# Reshaping a minibinder for a hemerythrin-like protein

The starting design is a helical, 91-residue minibinder that rests its second, third and fourth helices against a hemerythrin-like domain-containing protein from Betaproteobacteria. Every structure and outcome here comes from computation, not measurement.

Target: MKRTEALAGLSREHHGALVMAQRIAAGALSPADLGRRFDRELNPHFLAEERFLLPFLERAGAAALAERTRHEHDEMRRLAAAVEEGDADALASFGIALREHVRFEERELFVAVEALLKPESLRELGQCLTASS

Starting binder: MSEEERERFRREYGDEPDRLLAALIRVLREDREAMEKRFDASPQDFGALLNLLFAYRRGDRAAYERAAREVARRFSPEKLEALARYLREHQ

Predicted starting complex, target first:
Amino acid sequence: MKRTEALAGLSREHHGALVMAQRIAAGALSPADLGRRFDRELNPHFLAEERFLLPFLERAGAAALAERTRHEHDEMRRLAAAVEEGDADALASFGIALREHVRFEERELFVAVEALLKPESLRELGQCLTASS
Amino acid sequence: MSEEERERFRREYGDEPDRLLAALIRVLREDREAMEKRFDASPQDFGALLNLLFAYRRGDRAAYERAAREVARRFSPEKLEALARYLREHQ
């Protein structure tokens, strides 16, 4: 199925996140580079989802998926902080968590958005995400 | 859980759950309100079904069993069979 336009921007950011996860797995991303990319790219992406996407899902009956999303975002925040403090194992754990989280969002979360949100809600969501970018 | 265990679980019911998931997504995107009316079901009820089928597709037996209990709380056996029959006809 084609990704609805409202989510296209977030899905494009997921491509970059998967590249980042691949670089971590290959030993090609330093802790300092991870910290910088987390602060400038990933955490803003998580915040946009939490602020604009998850409330629509909660109203549309997908609160369990929203809860899982928040939990996985917080876990990655915890791992990013551990990487900043020098925990070498946390870097590898972050890469695995990031890849699995992107897969979850593309395969389950975004599918539920497309199946459960009314067209008007999808348009409103798209406007919110575009204005915040 | 090993990839072999996940694959074994995903094959326990064959291809039907994946086909039902695809059909459910399609009919909900086409007209969710009509589905709600037809099955006397809420968005939360359909969300529970999506969660069940997602857990099956990813091979997560524990999540599948939890989601199955939630679906059983929300749908009578007769309604589930009627819904499954409907989805098979709309593949």

The binder's Ile25, Leu28 and Arg29 lie along the target helix bearing Val111, Glu114 and Ala115, and Arg32 reaches that helix's end. From the binder's helix 4, Leu50 touches target Leu116, Phe54 covers target Glu108 and Val111, and Arg58 pairs with Glu108.

## Round 1: Gln44 to Glu, Ala82 to Leu

Problem: Would Gln44 to Glu and Ala82 to Leu tighten or loosen the predicted grip?

Solution: Neither, likely. Position 44, on helix 4, touches target Gly61 either way, and position 82, on helix 6, has no steady target contact. The starting design stays.

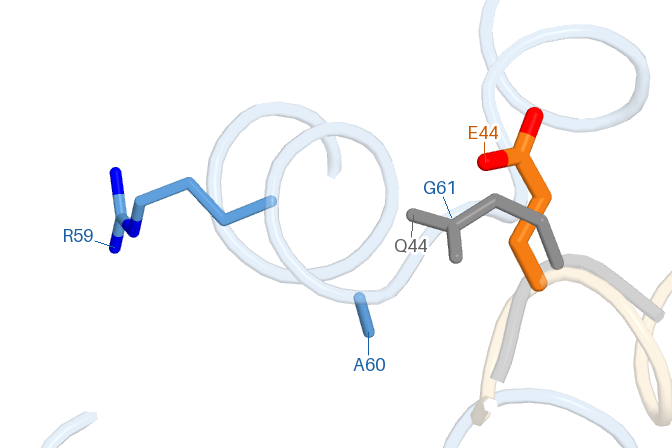
Gln44 to Glu near target Arg59, Ala60 and Gly61, with the old side chain gray, the new one orange and target residues blue. Each close-up shows one of several predicted models, with close polar atoms joined by dashes; the text counts only contacts that most of the models share.

## Round 2: Arg32 to Gln, Glu36 to Met

Problem: Do Arg32 to Gln and Glu36 to Met weaken the modelled interaction?

Solution: No, it tightens, and both helix 3 substitutions carry forward. Arg32 hydrogen-bonds to target Leu116's backbone but sits near the positive Lys118. Neutral Gln bonds to Ala115's backbone instead, plausibly relieving repulsion. Position 36 has no steady contact before or after, though its share is untested.

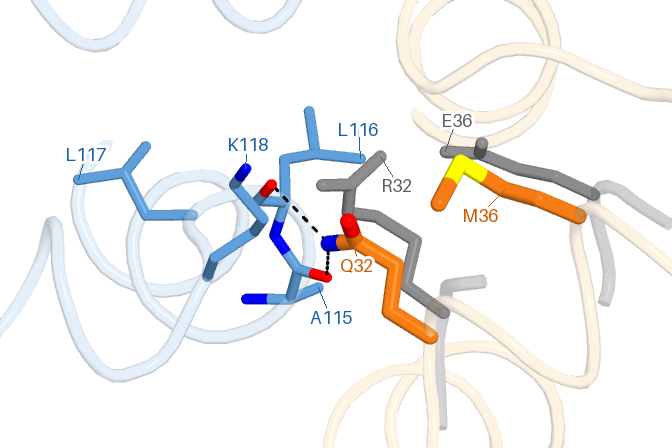
Arg32 to Gln and Glu36 to Met, with target Ala115 through Lys118.

## Round 3: Leu50 to Trp, Phe54 to Glu

Problem: Are Leu50 to Trp and Phe54 to Glu likely to harm binding?

Solution: Yes, the predicted harm is large. Helix 4 gives up Leu50, against target Leu116, and Phe54, against Glu108 and Val111. With one enlarged and the other charged, the binder cannot be placed reliably.

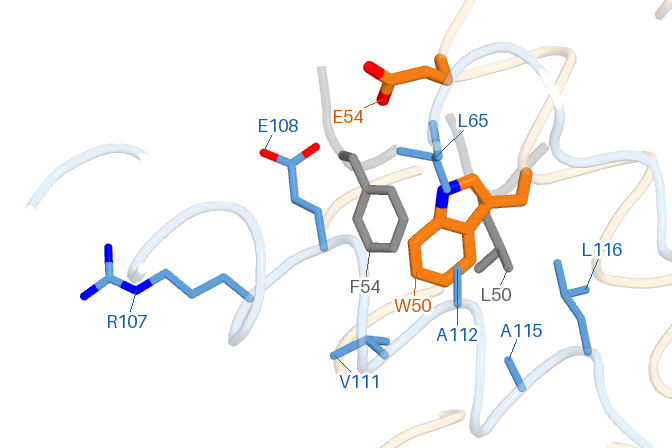
Leu50 to Trp and Phe54 to Glu, with target Glu108, Val111 and Leu116.

## Round 4: Leu50 to Trp

Problem: How does predicted binding shift, if at all, with Leu50 to Trp alone?

Solution: Sharply downward, leaving the placement uncertain. In this setting, the bulky indole may not fit where leucine meets target Leu116.

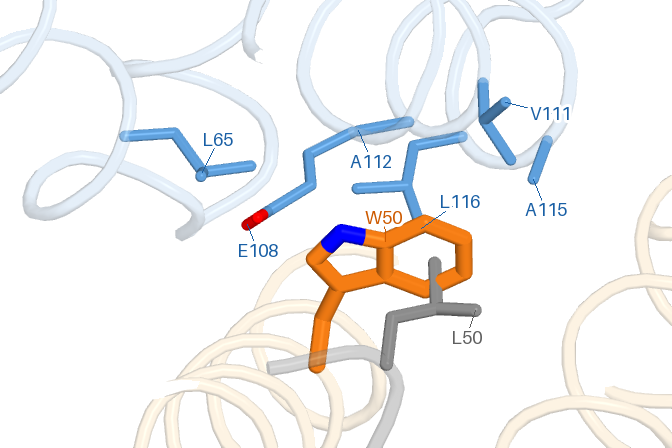
Leu50 to Trp among target Leu65, Ala112, Ala115 and Leu116.

## Round 5: Phe54 to Glu

Problem: What's the predicted outcome of Phe54 to Glu alone?

Solution: A large reduction, with no dependable binding arrangement. The ring covering target Val111 and Glu108 becomes an acid, which probably sacrifices hydrophobic packing and repels Glu108.

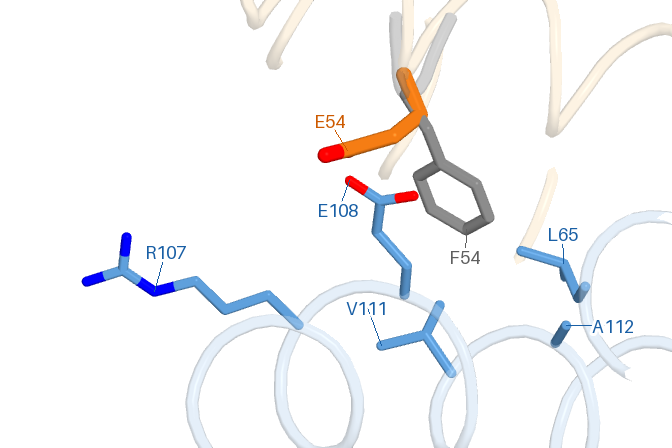
Phe54 to Glu, laid onto the earlier pose beside target Glu108 and Val111.

## Round 6: Arg8 to Glu, Leu50 to Trp, Leu53 to Arg, Phe54 to Glu

Problem: Would Arg8 to Glu, Leu50 to Trp, Leu53 to Arg and Phe54 to Glu together tighten or loosen the modelled grip?

Solution: Tighten it, and all four join the best design so far. The binder shifts position. Where Leu50 touches just target Leu116, Trp50 nestles among Ala62, Leu65, Ala112, Ala115 and Leu116. Glu54 touches target Ala64 and forms a salt bridge with Arg68. Position 53, previously without steady contact, now bridges to target Glu108. Each of these charges also has a like-charged target neighbor.

The binder's Met36 and Pro43 gain contact with target Lys118, while Gln44 leaves Gly61 and Arg57 loses its bond to Arg107's backbone.

Only Glu8 and Arg53 distinguish this from round 3. Position 8, on helix 1, has no steady contact, so Arg53 is the likelier rescuer, perhaps by complementing Glu108 alongside Glu54. Substitutions that fare poorly alone can succeed in company.

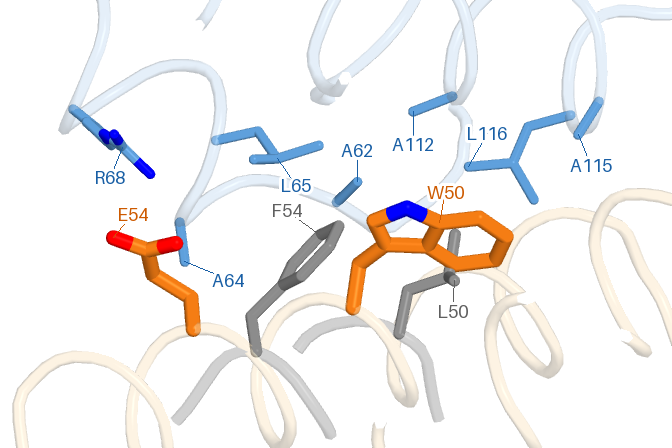
Leu50 to Trp and Phe54 to Glu, with the old binder laid onto the new pose near target Leu65, Arg68 and Leu116.

## Round 7: Ile25 to Asn, Arg29 to Gln, Gln32 to Asn, Arg57 to Trp

Problem: Do Ile25 to Asn, Arg29 to Gln, Gln32 to Asn and Arg57 to Trp weaken the predicted interaction?

Solution: Yes, severely, and no trustworthy pose emerges. In the best design so far, Ile25 covers target Val111, Arg29 pairs with Glu114, Gln32 bonds to the backbone of Ala115 through Leu117, and Arg57 lies against Arg68. Lost packing, charge or reach could each contribute.

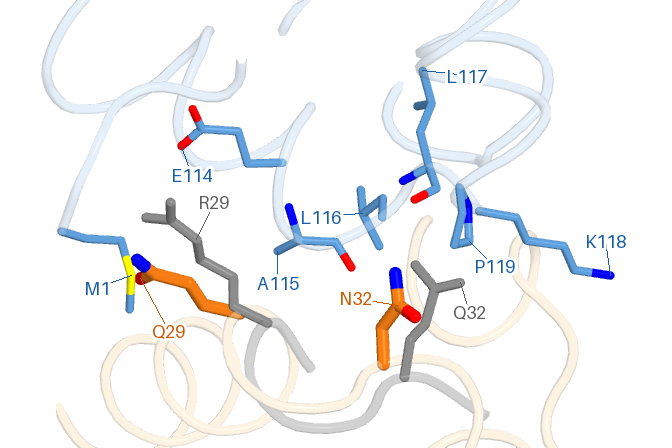
Gln32 to Asn and Arg29 to Gln, laid onto the earlier pose near target Glu114 through Lys118.

## Round 8: Tyr13 to Val

Problem: Is Tyr13 to Val likely to harm binding?

Solution: No, it is predicted to help, and it is kept. Neither side chain at this helix 1 position steadily touches the target. Elsewhere, binder Gln32 stops packing against target Lys118. The contacts don't explain the gain.

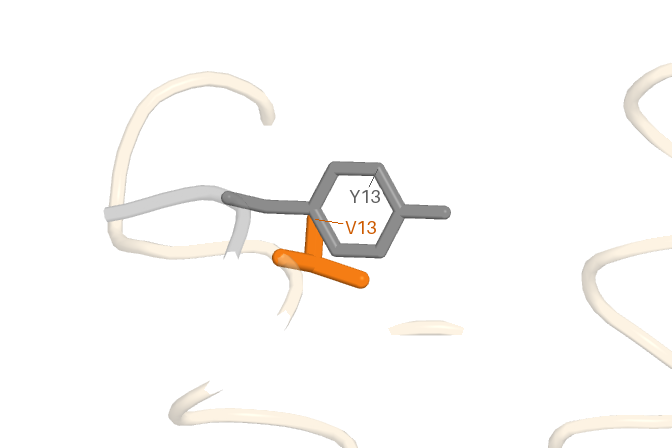
Tyr13 to Val, with no target residue close enough to draw.

## Round 9: Leu28 to Trp, Gly47 to Leu

Problem: How does modelled binding shift with Leu28 to Trp and Gly47 to Leu?

Solution: Steeply downward, with no convincing placement. Leu28, on helix 2, rests on target Ala115. Gly47, on helix 4, grazes target Ala60, Gly61, Ala62 and Leu116. Either enlargement could crowd the interface.

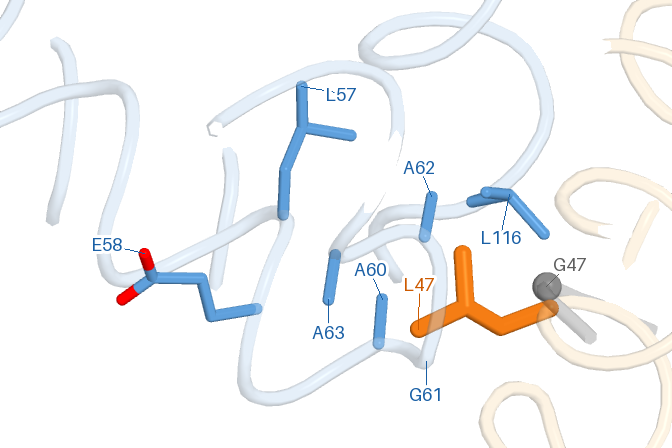
Gly47 to Leu, laid onto the earlier pose near target Ala60, Gly61, Ala62 and Leu116.

## Round 10: Arg29 to Met, Arg57 to Asn

Problem: What's the computed binding outcome of Arg29 to Met and Arg57 to Asn?

Solution: A large reduction. Met29 touches target Met1, Glu114 and Ala115 but cannot reproduce arginine's salt bridge with Glu114. Asn57 loses contact with target Arg68. Both losses may matter.

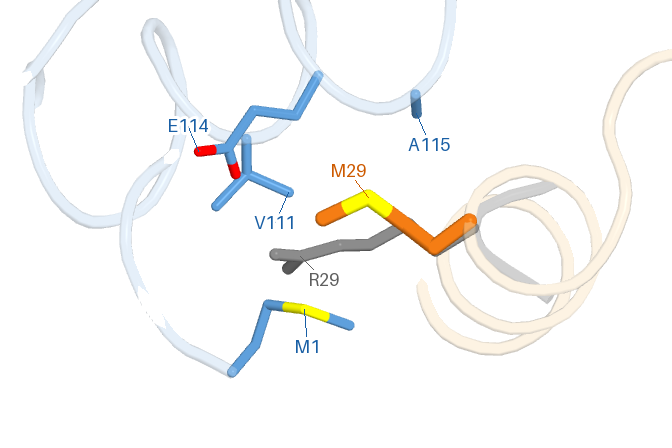
Arg29 to Met beside target Met1, Glu114 and Ala115.

## Round 11: Leu28 to Ala, Gln32 to Phe, Ala48 to Val, Asn51 to Leu

Problem: Would Leu28 to Ala, Gln32 to Phe, Ala48 to Val and Asn51 to Leu tighten or loosen the predicted grip?

Solution: Loosen it greatly, leaving the pose unresolved. Phe and Leu side chains cannot replace Gln32's hydrogen bonds or those from helix 4's Asn51 to the backbone of target Gly61, Ala63 and Ala64. Position 28 also shrinks over target Ala115, while position 48 grows beside Gly61. No single culprit can be identified.

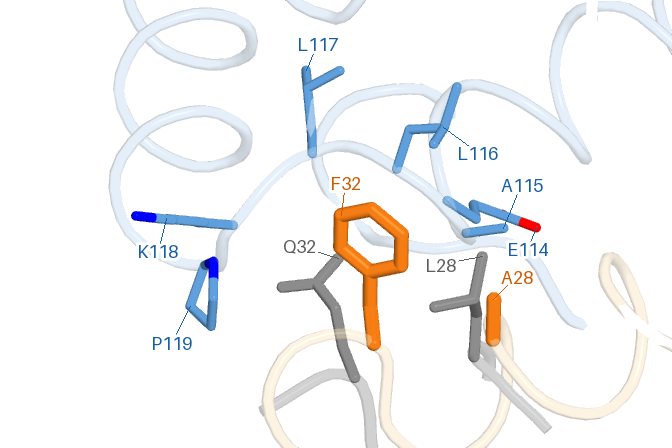
Gln32 to Phe and Leu28 to Ala, laid onto the earlier pose near target Ala115 through Lys118.

## Round 12: Gly47 to Trp

Problem: Does Gly47 to Trp weaken the modelled interaction?

Solution: Yes, drastically, and the binder finds no reliable seat. Glycine's lack of a side chain probably lets helix 4 approach the target's Gly61–Ala62 loop and Leu116, leaving no room for an indole.

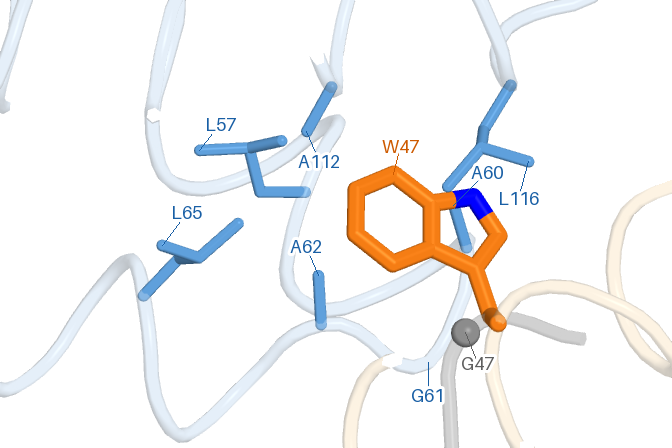
Gly47 to Trp near target Ala60, Gly61, Ala62 and Leu116.

## Round 13: Ile25 to Pro

Problem: Is Ile25 to Pro likely to harm binding?

Solution: Yes, the predicted damage is heavy. Proline still touches target Val111, but binder Arg57 takes over Arg53's salt bridge with Glu108, and Glu54 leaves target Leu65. Proline may distort helix 2 or fill isoleucine's space poorly.

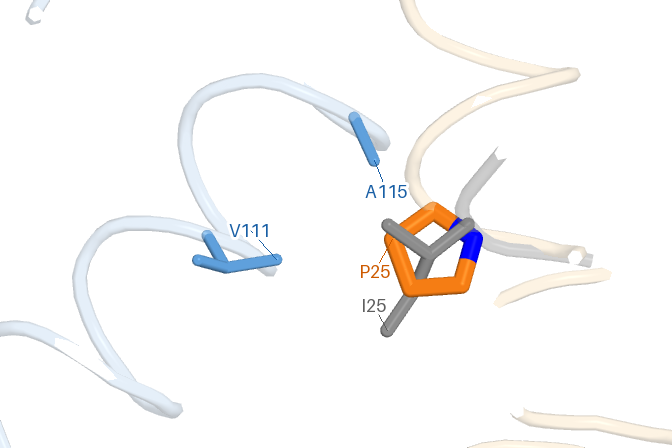
Ile25 to Pro beside target Val111 and Ala115.

## Round 14: Ile25 to Leu, Ala48 to Thr

Problem: How does predicted binding shift with Ile25 to Leu and Ala48 to Thr?

Solution: Far downward. Position 25 still meets target Val111, and position 48 still brushes Gly61. However, binder Gln44 loses a bond to target Arg59's backbone, and Asn51 stops packing against Ala62. The fit may be sensitive to side-chain shape at either position.

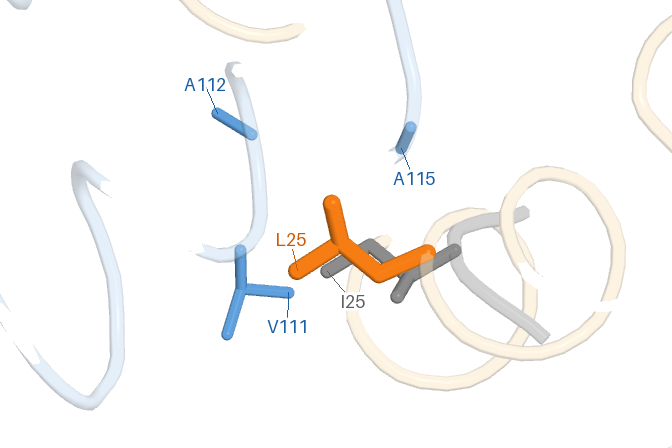
Ile25 to Leu beside target Val111, Ala112 and Ala115.

## Round 15: Leu28 to Asn, Phe46 to Tyr, Arg53 to Phe, Glu54 to Asp

Problem: What's the modelled outcome of Leu28 to Asn, Phe46 to Tyr, Arg53 to Phe and Glu54 to Asp?

Solution: A large reduction, without a credible pose. Phe53 cannot pair with target Glu108, and the shorter Asp54 may struggle to reach Arg68. Polar groups also arrive where Leu28 meets target Ala115 and Phe46 skims Leu116. These effects cannot be separated.

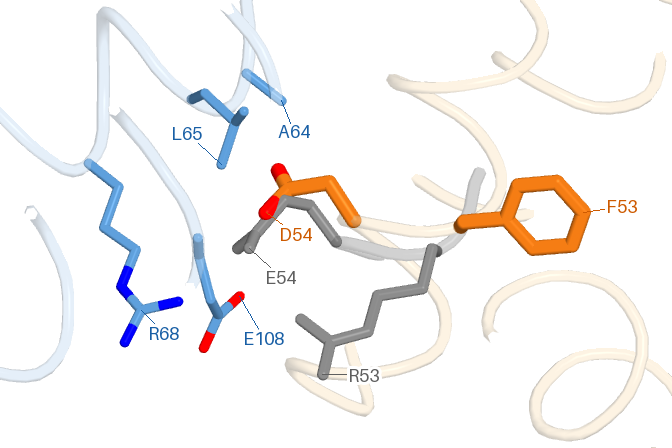
Glu54 to Asp and Arg53 to Phe, laid onto the earlier pose near target Arg68 and Glu108.

## Round 16: Gln32 to Ile, Arg53 to Asp

Problem: Would Gln32 to Ile and Arg53 to Asp tighten or loosen the computed grip?

Solution: Loosen it considerably. Ile32 trades backbone hydrogen bonds for packing against target Leu116 and Lys118. Asp53 loses the Glu108 salt bridge and makes no steady contact. The binder moves, with Pro43 leaving target Lys118 and Glu54 leaving Leu65. Packing seems a poor replacement for these polar anchors.

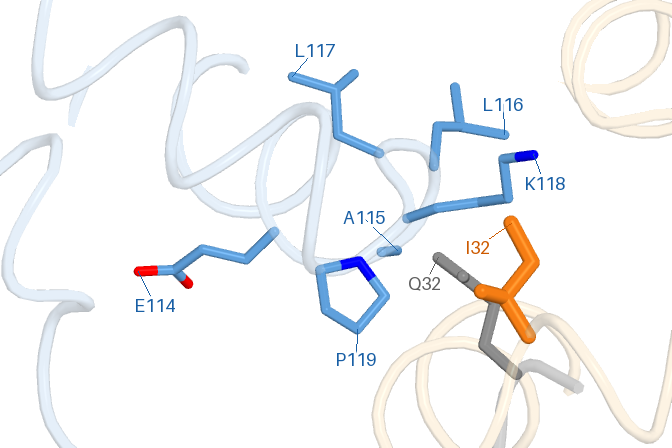
Gln32 to Ile near target Ala115 through Lys118.

## Round 17: Arg57 to Gln

Problem: Does Arg57 to Gln weaken the predicted interaction?

Solution: Yes, it does. Arg57, on helix 4, lies against target Arg68 despite their like charges, whereas Gln, like Asn earlier, makes no steady contact. Arginines can stack, and that packing may outweigh the repulsion.

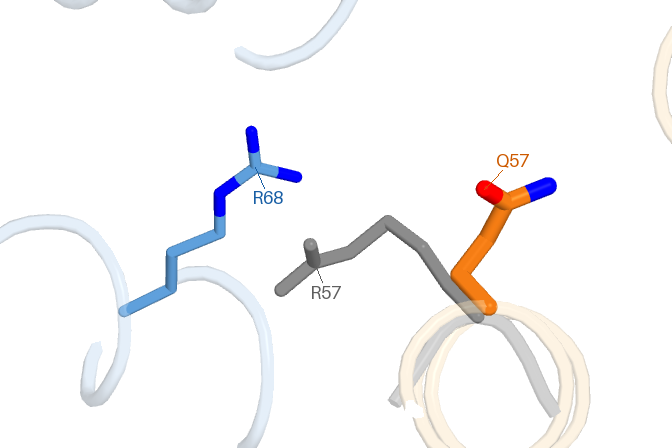
Arg57 to Gln beside target Arg68.

## Round 18: Gly47 to Thr, Asn51 to Val

Problem: Are Gly47 to Thr and Asn51 to Val likely to harm binding?

Solution: Yes, the expected harm is large, and the placement becomes doubtful. Threonine may crowd the target loop that Gly47 skims, while valine's side chain cannot make Asn51's bonds to target Gly61, Ala63 and Ala64.

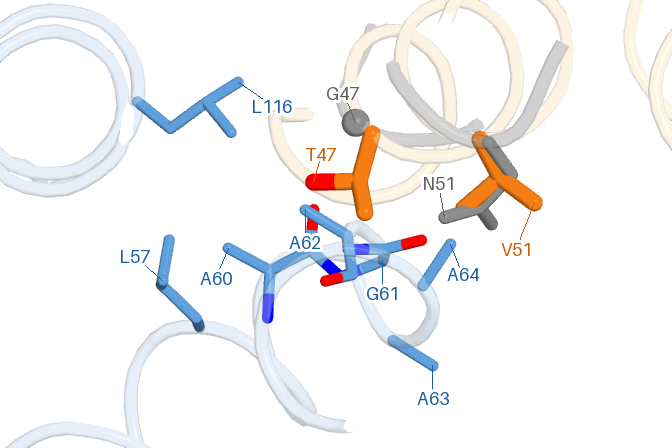
Asn51 to Val and Gly47 to Thr, laid onto the earlier pose near target Ala60 through Ala64.

## What this target wants

The best design overall comes from round 8 and carries the substitutions from rounds 2 and 6 as well. Its interface is modelled with confidence, and its predicted binding is far better than the start's.

Final binder: MSEEEREEFRREVGDEPDRLLAALIRVLREDQEAMMKRFDASPQDFGALWNLREAYRRGDRAAYERAAREVARRFSPEKLEALARYLREHQ

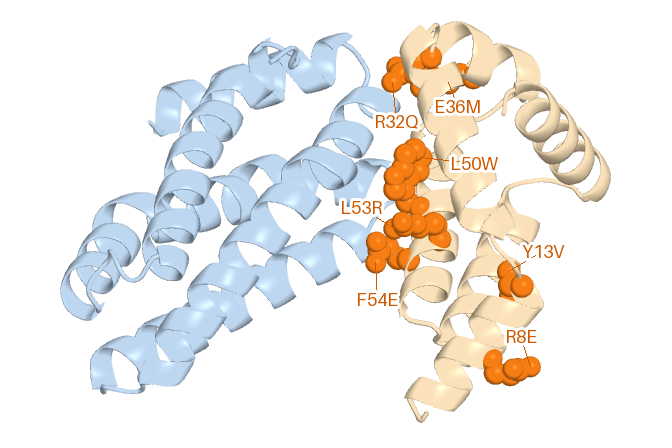
The final complex, with the target pale blue, the binder pale orange and side chains that differ from the start as orange spheres.

The predictions favor a large aromatic at binder position 50, against target Leu65, Ala112, Ala115 and Leu116, but only as part of the set including Glu8, Arg53 and Glu54. Arg53 answers target Glu108, Glu54 answers Arg68, and the long Arg57 lies along Arg68.

Around that center, they favor hydrophobic Ile25 and Leu28 over target Val111 and Ala115, a positive Arg29 for Glu114, and the neutral amides Gln32 and Asn51 for exposed target backbone. Most of this support comes from grouped substitutions, so individual contributions remain uncertain. Away from the interface, Val13 is preferred for reasons the contacts don't reveal.

The predictions argue against bulk at position 47, proline at 25, shortening Arg57, and trading salt bridges or backbone hydrogen bonds for hydrophobic contact.